Shaping a minibinder for a gammaproteobacterial metal-binding protein

The surface this binder covers is made mostly of loops, with a few short stretches of helix. Cysteines and methionines lie among its nonpolar side chains, alongside polar and charged groups. It belongs to a metal-binding protein from Gammaproteobacteria, and the binder has 77 residues. Nothing here has been tested at the bench: structures and effects on binding alike are computed.

Target sequence: MRKILLFTAILILGACSENSADGASGSALLTNEDETSSLALTVYKTPTCGCCGAWVDHMENAGFSITVHDQEDLNPIKDKHKIAPSNQSCHTGILDGYVFEGHIPAHIVKRFLKEQPEDTLGLTVPGMPLGSPGMEMNDRFHAYDVLLMKADGSTSVYEHIAKPEDSKGS

Starting binder: QQQREDYDSGERIQAYFRAMRILKKYREDNGKKNISKEEAVRVAKKYLGGDYQYFVQAFIEVDEDEAIELAVHFVNQ

At the start, the binder's helix 1 runs past the target's P85 to C90 and T46 to C51. The binder's helix 4 and the loop before it meet the target's G127 to H142. Each trial makes one or two swaps in the current lead, the best design so far.

1. Will S9M with Y16W let the binder engage the target more strongly? No, the prediction is less strongly. In helix 1, S9 touches the target's S86 and Q88 and hydrogen-bonds to the Q88 backbone. Methionine has no hydroxyl for that bond and reaches to the target's G127 instead. Y16 lies against the target's C49, C51, C90 and M128, whereas tryptophan keeps only M128. Both larger side chains seem to fit poorly, though the blame cannot be divided.

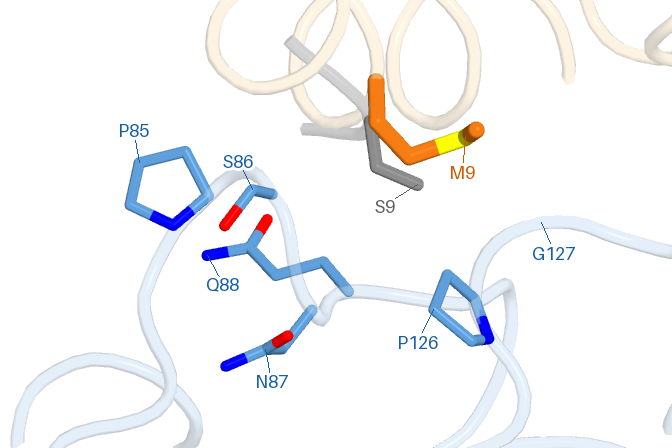
S9M near the target's P85 to Q88, P126 and G127, with the old side chain gray, the new one orange and target residues blue. The close-ups each come from a single predicted structure, whose polar contacts are dashed; a bond that most other predictions lack is treated as absent in the text.

2. How would R21M with L70P change the binder's engagement with the target? It is predicted to weaken it. R21, in helix 1, forms a salt bridge with the target's E72, which neutral methionine cannot do. L70, in helix 4, nestles against the target's L130, M135 and M137. The variant cannot be placed reliably on the target, so its new contacts are unknown and either swap could be responsible.

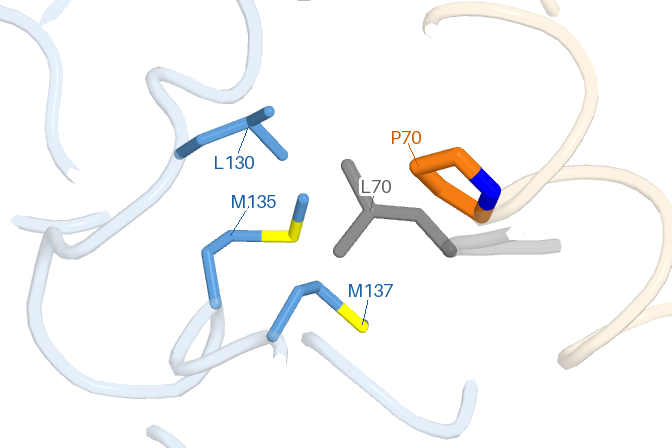
L70P beside the target's L130, M135 and M137.

3. How would you characterise the impact of L70P alone on the bound state? The modelled bound state is greatly destabilised, and again the binder's placement is uncertain. Proline lacks both leucine's reach toward the target's nonpolar patch and the backbone NH that a helix needs, so it probably harms packing and fold together. This swap could account for trial 2 by itself.

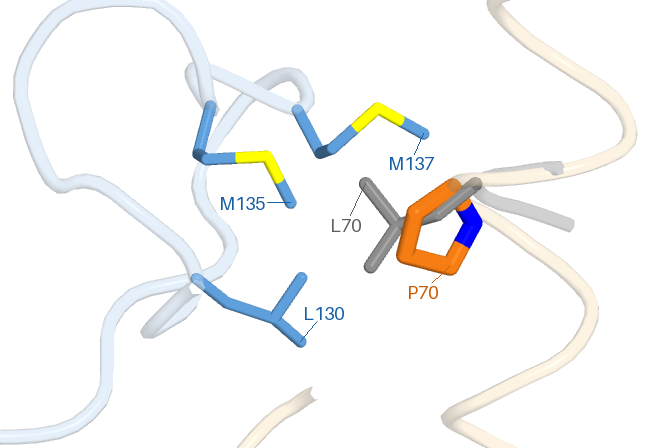
The single swap L70P, with the target's L130, M135 and M137.

4. Would ordering S9A with V62I give a better binder than the current lead? No, a worse one is expected. Alanine loses serine's hydrogen bond to the target's Q88 and only grazes P85 and S86. In the binder's loop, I62 keeps valine's contact with the target's L130 and adds H142, but the binder's Y16 and L70 lose the target's C51 and M135 respectively. Two setbacks without the serine hydroxyl suggest that it matters, although neither isolates it.

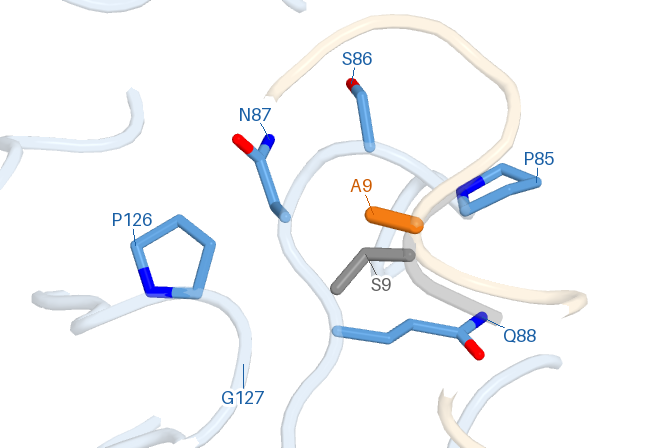
S9A among the target's P85 to Q88, P126 and G127.

5. True or false: with D6N and I60V, the binder no longer binds as well as the current lead. False; it is predicted to bind better, and both swaps are carried forward. D6, in helix 1, has no lasting contact, and neutral asparagine only brushes the target's S86. In the loop, I60 rests on the target's G127, and valine, one carbon smaller, touches both G127 and P129. A closer fit of the loop is plausible, but neither swap can claim the gain alone.

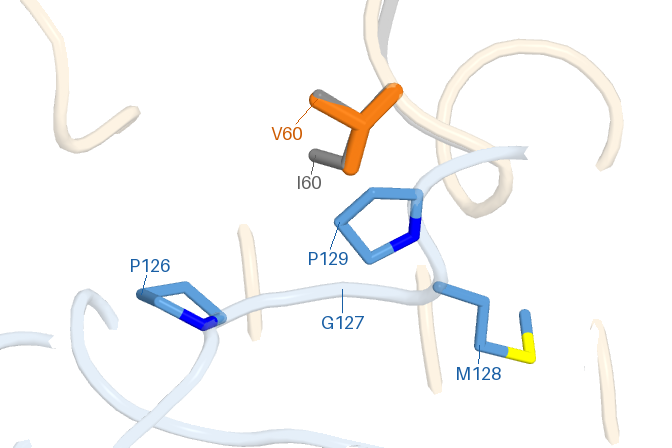
I60V against the target's P126 to P129.

6. Would Q14R with F17E hurt how this binder sticks to the target? No, the model says it should help, and both helix 1 swaps join the current lead. Q14 hydrogen-bonds to the target's N75; the longer arginine keeps that bond and adds one to Q88. F17 lies against the target's T46, L74 and C90, while glutamate keeps only T46. The added polar bond may outweigh the lost packing, but the contacts do not fully explain the gain.

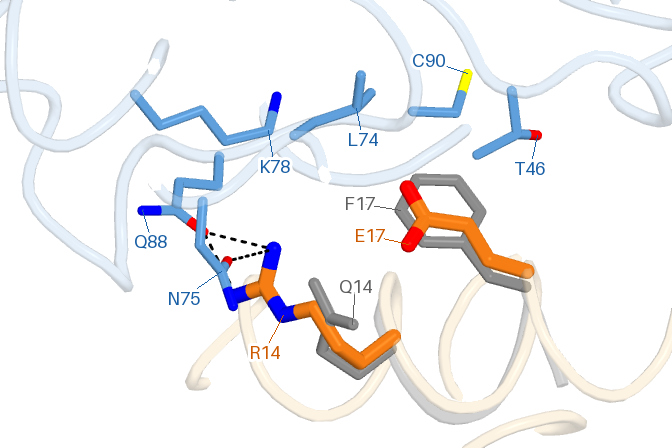
F17E and Q14R with the target's T46, L74, N75, K78, Q88 and C90.

7. Will R21Q with E61T let the binder engage the target more strongly? No, far less strongly in the prediction. Glutamine gives up the salt bridge to the target's E72 and makes only glancing contact with it and T48. In the loop, T61 keeps the backbone hydrogen bond that E61 makes to the target's H142, and adds packing and another hydrogen bond there. The lost charge pair is the obvious suspect, though a branched threonine might also strain the loop.

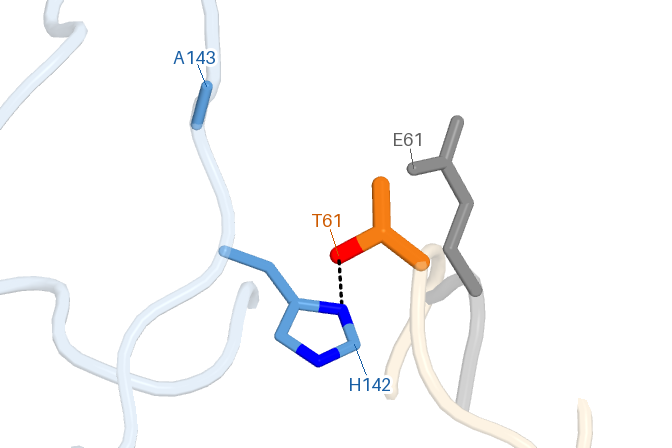
E61T beside the target's H142 and A143.

8. How would Y16L with M20I change the binder's engagement with the target? It is predicted to weaken it sharply. Y16 spans the target's C49, C90 and M128, but leucine reaches only M128. M20, a turn further along helix 1, skims the target's T48, and isoleucine makes no consistent contact. Further off, the binder's A58 loses its backbone bond to the target's M128, and the binder's E69 loses the target's M137 and R140. Like tryptophan earlier, leucine misses the cysteines, suggesting that tyrosine's shape suits this spot, though both variants carry a second swap.

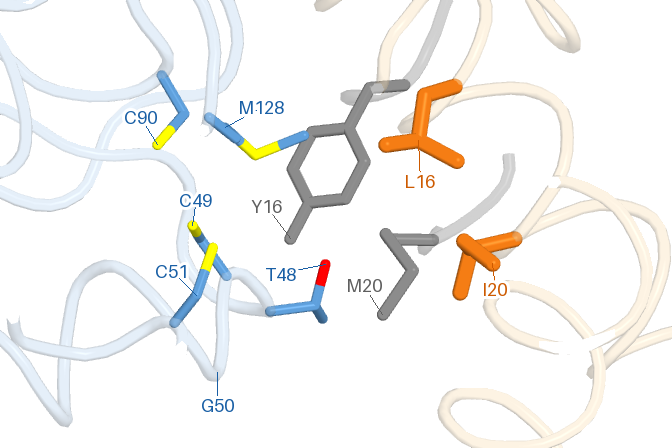
Y16L and M20I with the target's T48 to C51, C90 and M128.

9. How would you characterise the impact of E61G on the bound state? The computed bound state is stabilised, and G61 is carried forward. The binder's backbone bond to the target's H142 fades to a light touch. Next door, however, V60 gains a backbone-to-backbone hydrogen bond with the target's M128 and settles against P129. The binder's S9 also trades backbone bonds to the target's P85 and S86 for packing against S86. Glycine's flexibility probably lets the binder's loop lie more closely along the target's.

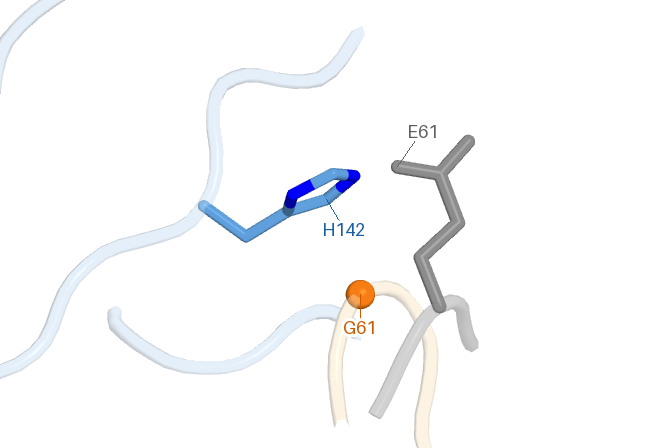
E61G next to the target's H142.

10. Would ordering A58V with V60H give a better binder than the current lead? No, a much worse one is expected. A58, in helix 3, pairs its backbone with that of the target's M128; valine touches M128 but loses the bond. V60 sits against the target's G127, M128 and P129, with backbone bonds to M128 and L130. Histidine gives all this up for a backbone bond to the target's H142. Either bulkier side chain could be prising the two backbones apart.

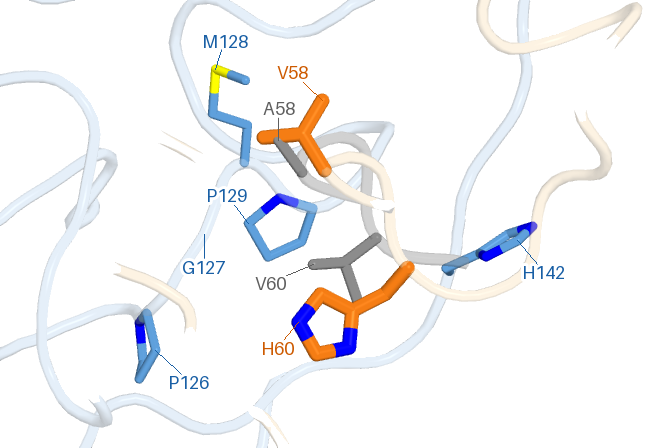
V60H and A58V with the target's P126 to P129 and H142.

11. True or false: with Q1R and V60A, the binder no longer binds as well as the current lead. True, it is predicted to bind far less well. The binder's first residue makes no regular contact as either glutamine or arginine. A60 loses valine's packing and backbone bonds, and merely brushes the target's M128, P129, L130 and H142. Position 60 is therefore the likelier cause: a lone methyl group seems too small to seat the loop.

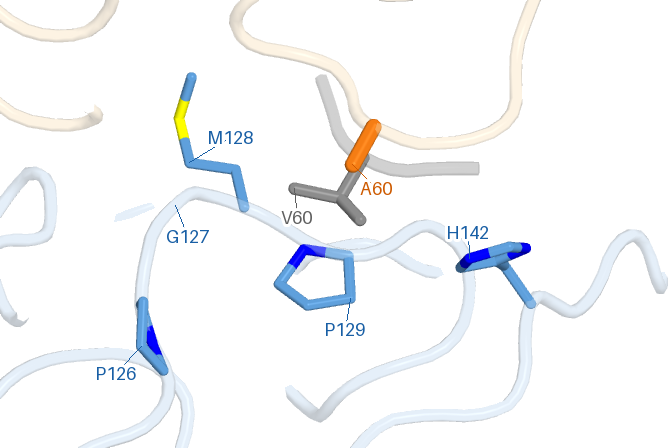
V60A near the target's P126 to P129 and H142.

12. Would F59V hurt how this binder sticks to the target? Yes, it is predicted to hurt a great deal. The ring of F59, in the loop, bridges the target's M128 and M135, and valine reaches only M135. The binder also loses the A58 backbone bond to the target's M128, the Y16 contact with C49 and the V60 contact with G127. Aromatic rings pack well against methionine, and this one appears to steady its neighbours too.

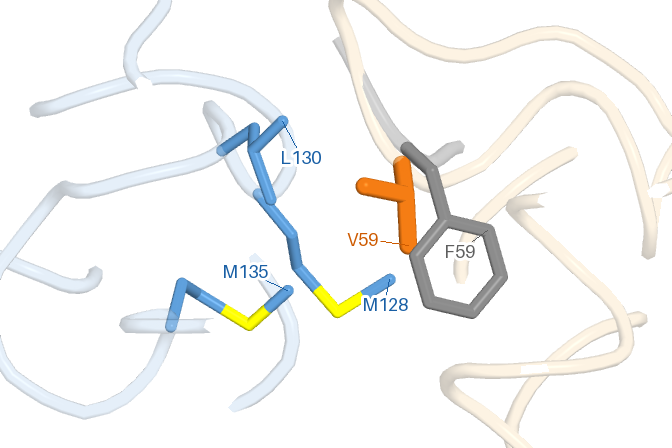
F59V with the target's M128, L130 and M135.

13. Will V60I let the binder engage the target more strongly? No, about as strongly in the model, so V60 stays. Isoleucine makes the same contacts with the target's G127, M128 and P129 and the same backbone bonds to M128 and L130. With G61 beside it, either branched nonpolar side chain appears to serve, so the smaller size of valine is not essential here.

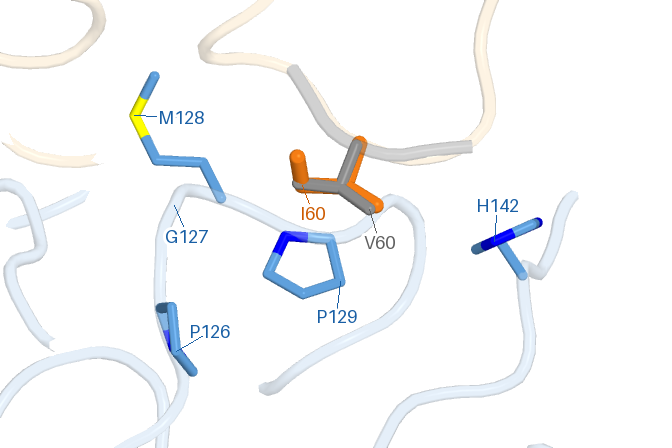
V60I with the target's P126 to P129 and H142.

14. How would N6D with Y7F change the binder's engagement with the target? It is predicted to leave it about unchanged, and neither swap is kept. Aspartate loses the faint contact of N6 with the target's S86. Y7 also just grazes S86, and phenylalanine, lacking the hydroxyl, grazes P85 and S86. This end of helix 1 seems peripheral, which also leaves the source of the gain in trial 5 unresolved.

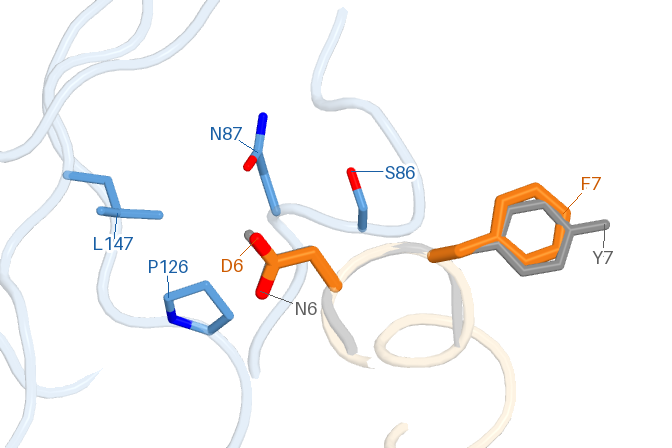
N6D and Y7F near the target's S86, N87, P126 and L147.

15. How would you characterise the impact of F59N on the bound state? The predicted bound state is strongly destabilised. Asparagine keeps the target's M128 but loses M135, and the binder's Y16, A58 and V60 shed the same contacts as with F59V. Nonpolar valine and polar asparagine each reach just one methionine, so the position probably needs a side chain broad enough for both.

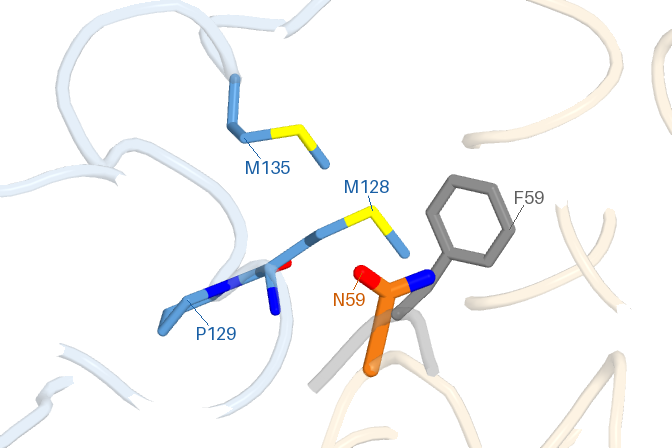
F59N with the target's M128, P129 and M135.

The best design overall is the one from trial 9, which carries D6N, Q14R, F17E, I60V and E61G. It is predicted to bind far better than the start, and its interface is modelled with confidence.

Final binder: QQQRENYDSGERIRAYERAMRILKKYREDNGKKNISKEEAVRVAKKYLGGDYQYFVQAFVGVDEDEAIELAVHFVNQ

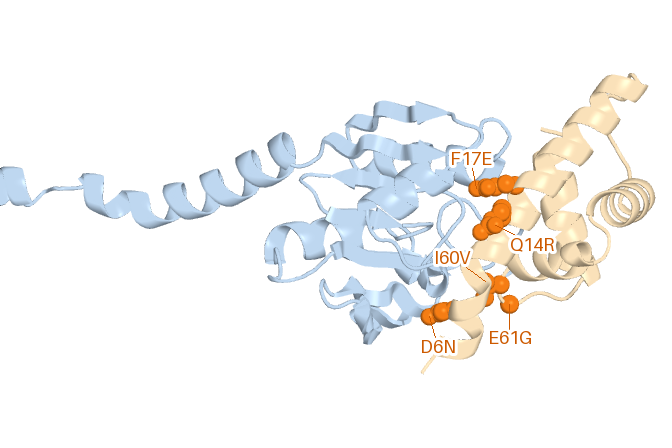
The whole final complex, with the target pale blue, the binder pale orange and side chains that differ from the start as orange spheres.

The predictions favor a binder whose loop follows the target's backbone from G127 to L130. That calls for phenylalanine at 59 between the target's M128 and M135, valine or isoleucine at 60, and a flexible glycine at 61, with A58 adding a backbone bond. In helix 4, they favor keeping leucine at 70 against the target's L130, M135 and M137. The binder's F74 against the target's C51 and M135, and its E66 and E69 paired with the target's R140, also contribute contacts but are untested by swaps.

In helix 1, on evidence from paired swaps, the predictions favor serine at 9 for the target's Q88 backbone, tyrosine at 16 for its cysteines and M128, and arginine at 21 for its E72. R14 and E17 are favored as a pair, although R14 is not among the final model's steady contacts. They disfavor proline at 70 and smaller side chains at 59, and more tentatively alanine or histidine at 60, extra bulk at 58 and loss of the charge at 21.